# Reading an antibody interface on the recombinase XerS

The target is the core-binding domain of XerS, a tyrosine recombinase from Lactococcus lactis subsp. cremoris. The site is a largely helical surface that mixes leucines with polar and charged side chains.

Target sequence: VMPPYVLEYYQSKLTIPYSLNTLYEYLKEYERFFSWLVDSGVADVDKITDVSLSVLENLTKRDLESFILYLRERPRLNTHSTRYGVSQTTINRTLSALSSLYKYLT

Starting antibody Fv: VH: QITLKESGPTLVKPTQTLTLTCTVSGFDVADSFINWIRQPPGKALEWLGVIYYFLLTDYNAAFMSRLTITKDNSKNQVVLTMNNMDPVDTATYYCARDSDDNGGYYFAYWGQGTLVTVSS VL: DIQMTQSPSSLSASVGDRVTITCKASQDIDDDLAWYQQKPGKAPKLLIYDASTRATGVPDRFSGSGYGTDFTFTISSLQPEDIATYFCQQYDALPATFGQGTKLEIK

Computed backbone of the complex, before any changes:
């Protein structure tokens, strides 16, 4: 479901004292991020699994700003009665997840 | 032990640019969100901005035209630059870190603060 | 911006008294609310986060409650060292915003 290097990252985190809930939440953030890479055209592929490591290596600050803007422009669906929304907490978690992945990939 | 310390000038003339440095220890600035918050004498705290991972930033819209926050991982420092200072910008300036490993959103760690006076 | 309205602005109480401070948000912020203590010349100290969770090392006489727009901070038995100004802060949305504070004095 995810690119091979994300699976490798996940397996590496299973060997350290990491909260399984934290790791699971990070996988949700990765799915959203990689979906955006494909849907936005930043990654010129049809499937999340086909996003090469070079796409991540070549991301610019502007690309990441566009992703954060995309997250902020989505309707906040959890305004007390809905299932979707992007709170500041979600943005913080997304950035933490991306930082953790990038540190693993060097 | 986690510490943050603000440094920079204590007196600035109107129209000048303020530069404050937050030096941190006990954690890597690369692994944290650093916020700048100020408190005018006798008034409420005002959040100025944050620098995230990847050098991404958010600024309070009231100040964003004249704020820049940058990060130097090798020196474990975050720098606030605020242009065109005015006497109303007189305040104690703090840098602060959130409380949790995964990017919390309330401030558990604060620097001691530095009073910046803007007067002619 | 989300406005935080705090009351009372000042409060005088005796050692041993129960002290209650309220904070009202201009829109629903769920439980994304923190309480801070600030002594003169010092940085704020985090006491409560997520409306009701005490930060590490904070005495259990400090408590908080609330959800949505109306929040309450309580000191169950006031101690001399609790003289300070107390602030609420919302973190549901940027910019983070703070109440103007409640100055607490001992009679």

Every structure and outcome here is a computed prediction, not a measurement. H: and L: mark the binder's heavy and light chains, and residues without a prefix belong to the target. Numbering is sequential along each chain and follows no antibody scheme. Each design makes one change to the baseline, the best design so far.

## 1. L:Asp30 to Gln

In CDR-L1, L:Asp30 hydrogen-bonds to His80. Suppose I claim that changing it to Gln would impair recognition of the target. True?

Not true; predicted recognition stays about steady, and we keep the baseline. The glutamine finds no stable partner, and the salt bridge from L:Asp92 to Arg76 goes too. New hydrogen bonds, from H:Tyr52 to Arg72 and from H:Asn102 to Thr22 and Arg93, may compensate.

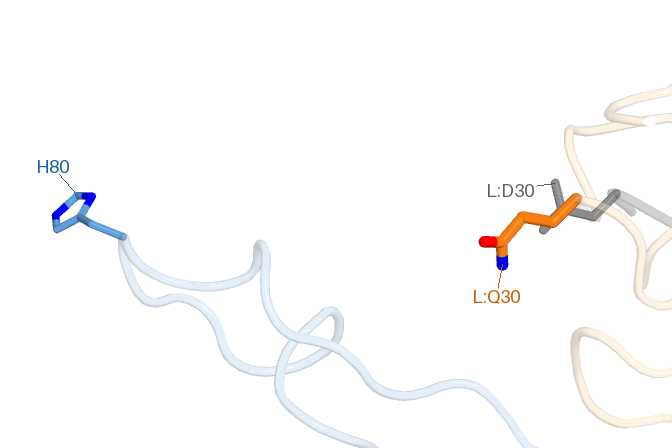
L:Asp30 to Gln beside His80, with the old side chain gray, the new one orange and the target blue. Throughout, dashed lines are the polar contacts of just the one model drawn; the text goes by what most predictions agree on, which may be fewer bonds.

## 2. H:Asp58 to Ser

H:Asp58, in CDR-H2, forms a salt bridge with Arg72. With Ser here, would the binder hold on more firmly?

No, far less firmly in the prediction, so Asp stays. No reliable pose emerges to inspect, but a short, neutral serine presumably cannot replace a carboxylate paired with arginine's positive charge.

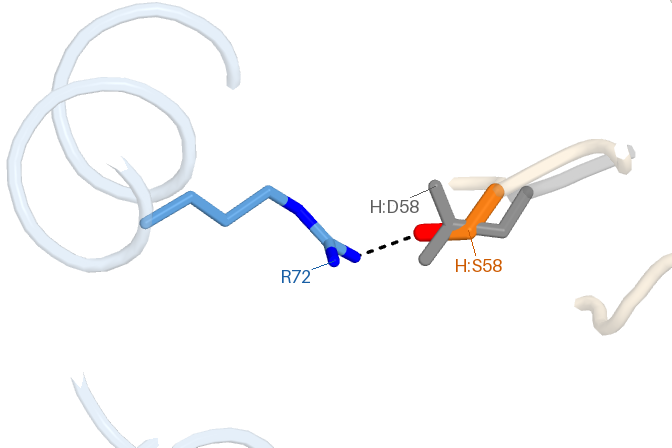
H:Asp58 to Ser, shown with the target's Arg72.

## 3. H:Tyr53 to Val

H:Tyr53, also in CDR-H2, lies against Leu95, Ser96 and Ser99 along one helix. Does changing it to Val impair binding?

No, predicted binding improves greatly, and this becomes the baseline. Valine keeps Leu95 and Ser99 and gives up Ser96. The contacts alone do not explain the gain; perhaps a compact hydrophobic group fits against the helix more easily than a bulky ring.

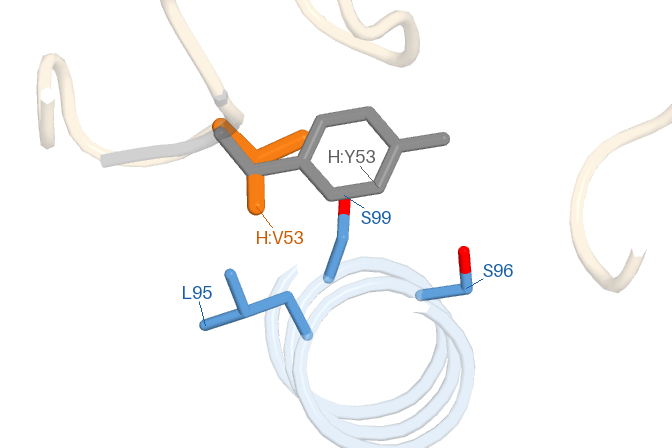
H:Tyr53 to Val, with Leu95, Ser96 and Ser99.

## 4. H:Phe33 to Asp

In CDR-H1, H:Phe33 rests on Asn92 and Leu95. Might the Asp variant be expected to bind more poorly?

Yes, poorer binding is expected, and we keep Phe. Aspartate only grazes Asn92, while H:Leu56 picks up Leu95 and L:Asp28 engages His80. The likely cost is trading a broad nonpolar ring for a charge next to a leucine.

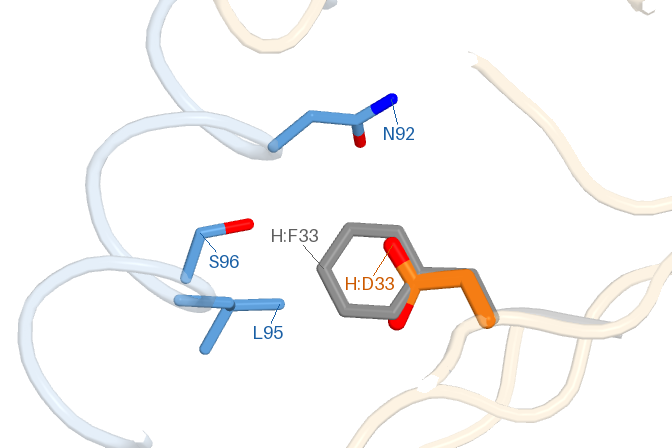
H:Phe33 to Asp, with Asn92, Leu95 and Ser96.

## 5. H:Phe54 to Thr

H:Phe54 of CDR-H2 nestles among Leu64, Leu98, Ser99 and Tyr102. So if I introduce Thr, does binding go down?

Yes, predicted binding drops sharply, and the baseline stands. The binder can no longer be placed with confidence. Threonine is probably too small and polar to fill the mostly hydrophobic space that the ring occupies.

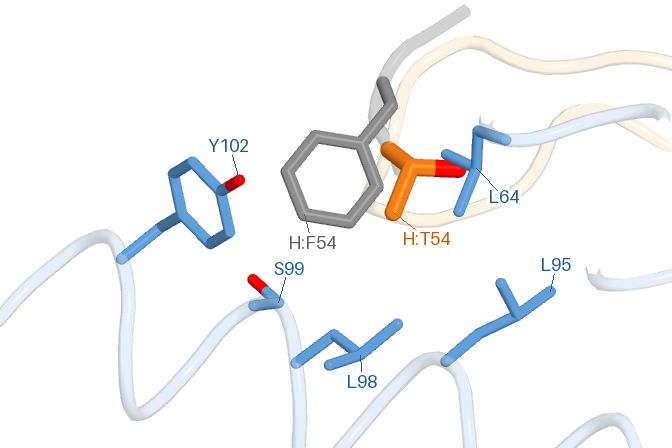
H:Phe54 to Thr, with Leu64, Leu95, Leu98, Ser99 and Tyr102.

## 6. H:Tyr105 to Ala

In the baseline, H:Tyr105 of CDR-H3 leans on Gln88. Cutting it back to Ala would impair recognition. True?

Not true; recognition is predicted to improve, and Ala joins the baseline. It only brushes Gln88 and Asn92, so no substantial new contact accounts for the result. The large ring may cost more to accommodate than its packing returns.

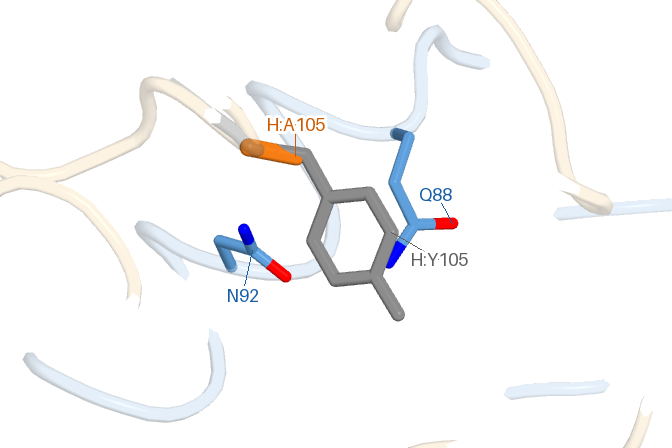
H:Tyr105 to Ala, with Gln88 and Asn92.

## 7. H:Leu55 to Asp

H:Leu55, in CDR-H2, makes a backbone hydrogen bond with Lys61. Would Asp give a firmer hold?

No, the modelled hold is about as firm as before, and Leu remains. Aspartate makes the same backbone bond without forming a salt bridge to the lysine, which suggests that the side chain matters little here.

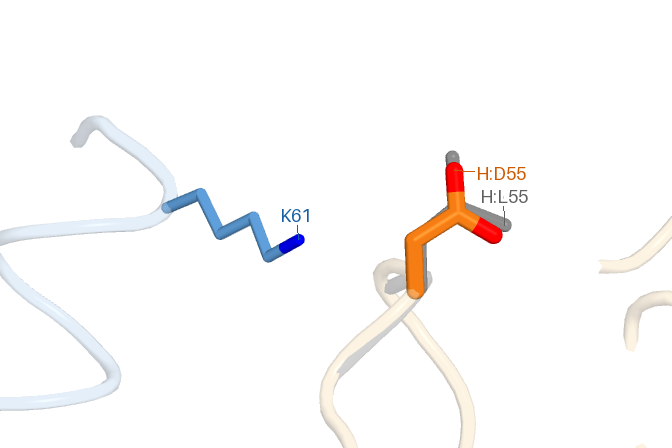
H:Leu55 to Asp, shown with Lys61.

## 8. H:Asn102 to Gln

H:Asn102, in CDR-H3, skims Thr22, Tyr26, Arg93 and Ser96. Does lengthening it to Gln impair binding?

No; predicted binding is left much as it was, and the baseline is unchanged. Glutamine packs against Thr22 and Tyr26 and hydrogen-bonds to the latter. Contacts shift elsewhere too, and losses such as the bond from H:Leu55 to Lys61 may cancel the benefit.

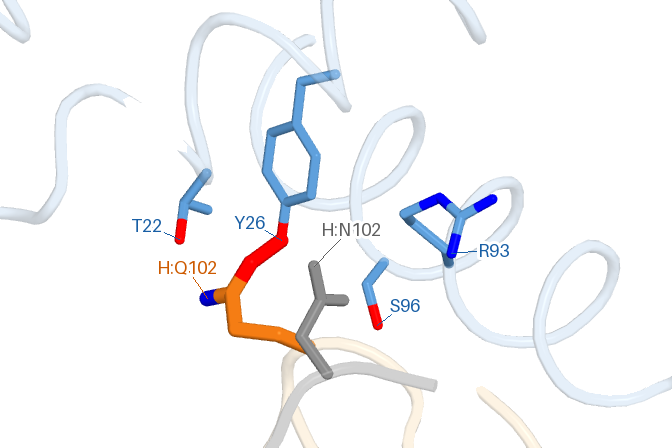
H:Asn102 to Gln, with Thr22, Tyr26, Arg93 and Ser96.

## 9. L:Leu94 to Tyr

In CDR-L3, L:Leu94 sits against Gln88. Might we expect a Tyr variant to bind more poorly?

No; binding is expected to be similar, so we keep Leu. Tyrosine rests on the same glutamine, suggesting room for a ring but no reward for it. Additions elsewhere, including a salt bridge from L:Asp30 to Arg76, bring no evident advantage.

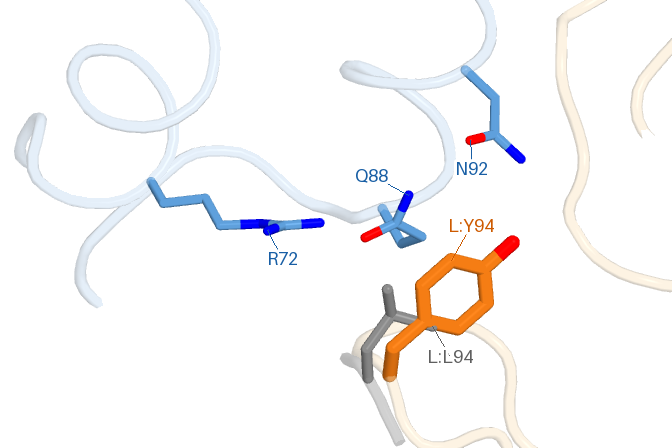
L:Leu94 to Tyr, with Arg72, Gln88 and Asn92.

## 10. H:Asn102 to Asp

Return to H:Asn102 and its faint contact with Thr22, Tyr26, Arg93 and Ser96. If I introduce Asp, does binding go down?

No, computed binding holds steady, and the change is set aside. Aspartate settles against Ser96 with a backbone hydrogen bond. It forms no salt bridge with Arg93, so its charge appears to go unused.

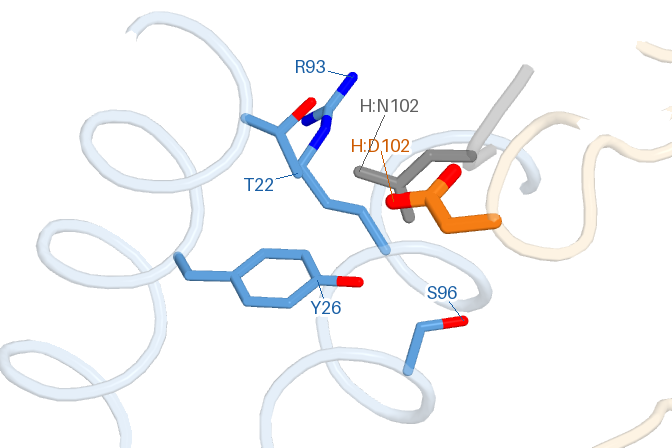
H:Asn102 to Asp, with Thr22, Tyr26, Arg93 and Ser96.

## 11. H:Asn102 to Pro

H:Asn102 still lies loosely beside those same residues. Replacing it with Pro would impair recognition. True?

Not true; predicted recognition improves slightly, and Pro enters the baseline. Its ring lies on Thr22 and Tyr26. Glutamine reaches both without benefit, so the small gain may come from making that contact with a compact, nonpolar group.

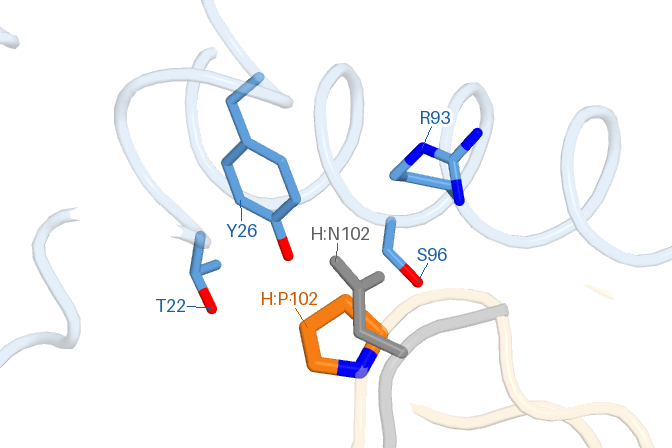
H:Asn102 to Pro, with Thr22, Tyr26, Arg93 and Ser96.

## 12. H:Leu55 to Glu

Recall the backbone hydrogen bond between H:Leu55 and Lys61. With Glu in this position, would the binder grip more firmly?

No, about as firmly as before in the prediction, and Leu stays. Glutamate hardly reaches Lys61. As with aspartate, placing an acid near a lysine does not ensure that they pair.

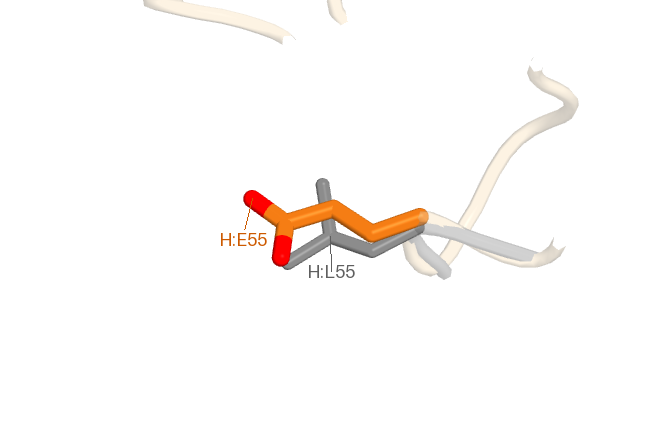
H:Leu55 to Glu, with no target residue near enough to be drawn.

## 13. H:Phe54 to Ser

The ring of H:Phe54 still contacts Leu64, Leu98, Ser99 and Tyr102. Does changing it to Ser impair binding?

Yes, predicted binding is severely impaired, and we retain Phe. As with threonine, there is no trustworthy pose. Both small polar replacements point to the ring as a likely hydrophobic anchor.

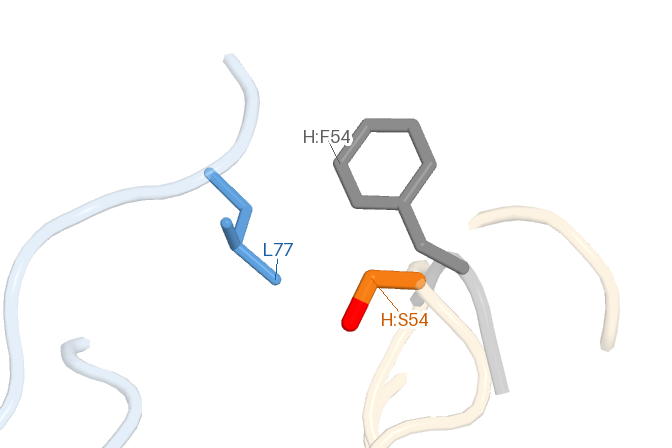
H:Phe54 to Ser, with the old binder laid onto the new pose and Leu77 drawn.

## 14. H:Gly103 to Tyr

H:Gly103, in CDR-H3, makes only glancing contact with Thr89, Asn92 and Arg93. Might the much larger Tyr be expected to bind more poorly?

No; similar binding is predicted, and Gly remains. Tyrosine hydrogen-bonds to Tyr26 and packs against it, Arg93 and Ser96. Meanwhile H:Pro102 loses Tyr26, so the ring may partly be taking over its neighbour's job.

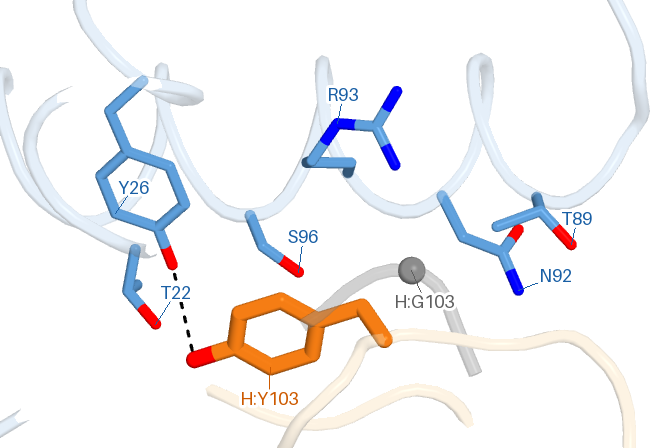
H:Gly103 to Tyr, with Thr22, Tyr26, Thr89, Asn92, Arg93 and Ser96.

## 15. L:Leu94 to Gly

L:Leu94 rests on Gln88. So if I remove its side chain by introducing Gly, does binding go down?

No, predicted binding stays about level, and the baseline stands. Glycine scarcely meets Gln88, but H:Ala105 now packs there. Among other shifts, H:Asp98 loses its hydrogen bond to Asn92. The leucine's contact seems replaceable.

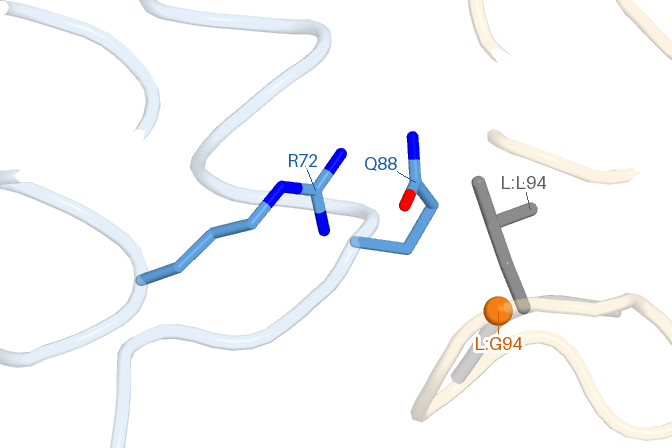
L:Leu94 to Gly, with Arg72 and Gln88.

## 16. H:Pro102 to Val

H:Pro102 lies against Thr22 and Tyr26. Changing it to Val would impair recognition. True?

Not true; modelled recognition stays steady, and we keep Pro. Valine covers the same pair and also reaches Arg93. This suggests that compact nonpolar packing matters more here than proline's constrained backbone.

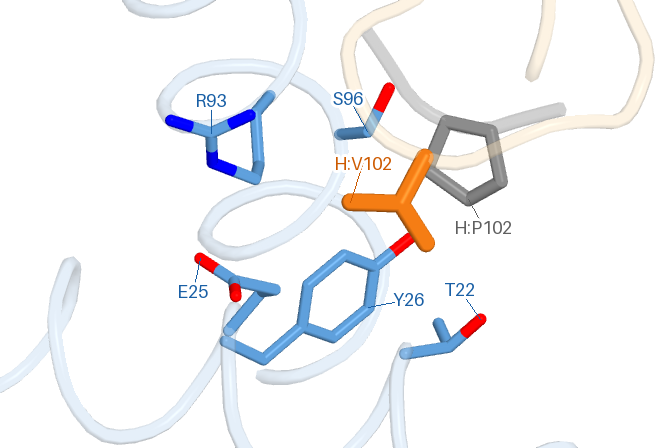
H:Pro102 to Val, with Thr22, Glu25, Tyr26, Arg93 and Ser96.

## 17. H:Val53 to His

H:Val53 sits on Leu95 and Ser99. With His instead, would the binder hold the target more firmly?

No, less firmly according to the prediction, so Val stays. Histidine touches the same residues, so its partners do not explain the decline. Taken with tyrosine, it suggests that rings suit this stretch of helix less well than a small branched group.

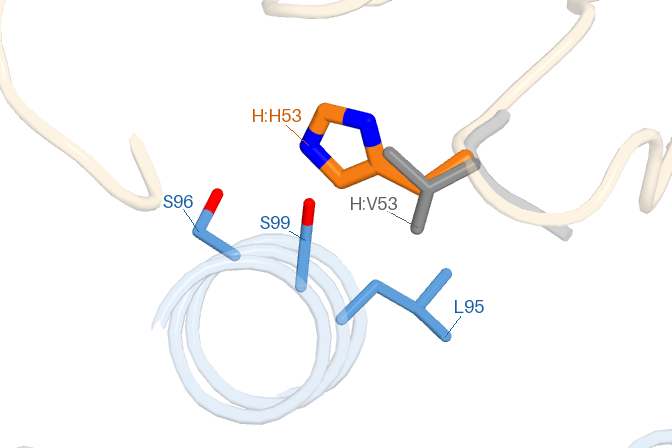
H:Val53 to His, with Leu95, Ser96 and Ser99.

## 18. L:Leu94 to Ser

Consider again L:Leu94, packed against Gln88. Might a Ser variant be expected to bind more poorly?

No; expected binding is similar, and Leu is retained. Serine lightly brushes Arg72 and Gln88, while L:Asp28 bonds to His80 and L:Tyr91 meets Thr89. With Tyr, Gly and Ser all tolerated, this position appears to care little about size or polarity.

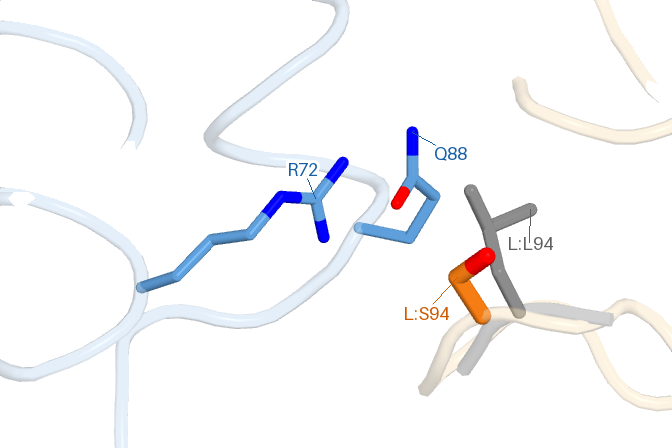
L:Leu94 to Ser, with Arg72 and Gln88.

## What the target asks of a binder

The best design carries H:Tyr53 to Val, H:Tyr105 to Ala and H:Asn102 to Pro. It is predicted to bind far better than the start, and its interface is modelled with confidence.

Final sequence: VH: QITLKESGPTLVKPTQTLTLTCTVSGFDVADSFINWIRQPPGKALEWLGVIYVFLLTDYNAAFMSRLTITKDNSKNQVVLTMNNMDPVDTATYYCARDSDDPGGAYFAYWGQGTLVTVSS VL: DIQMTQSPSSLSASVGDRVTITCKASQDIDDDLAWYQQKPGKAPKLLIYDASTRATGVPDRFSGSGYGTDFTFTISSLQPEDIATYFCQQYDALPATFGQGTKLEIK

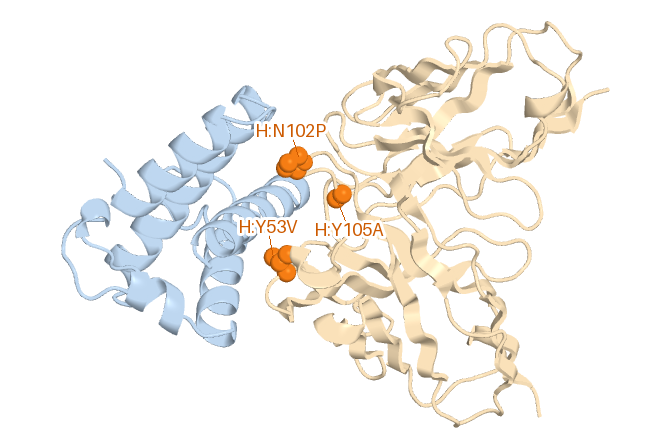
The whole final complex, with the target pale blue, the binder pale orange and the side chains that differ from the start as orange spheres.

The predictions favor an interface carried mainly by the heavy chain. Its main supports are the aromatic H:Phe54 among Leu64, Leu98 and Tyr102, and the acidic H:Asp58 paired with Arg72, followed by the ring of H:Phe33 on Asn92 and Leu95.

Around these, they favor compact nonpolar side chains: above all H:Val53 against Leu95 and Ser99, then H:Ala105 near Gln88, and by a slight margin H:Pro102 on Thr22 and Tyr26, where Val does about as well. L:Asp30, L:Leu94, H:Leu55 and H:Gly103 tolerate the replacements tried but gain nothing clear from them, even when contacts are added.

The predictions argue against small polar residues at H:Phe54, removing the charge of H:Asp58, an acid in place of H:Phe33, and bulky rings in place of H:Val53 or H:Ala105.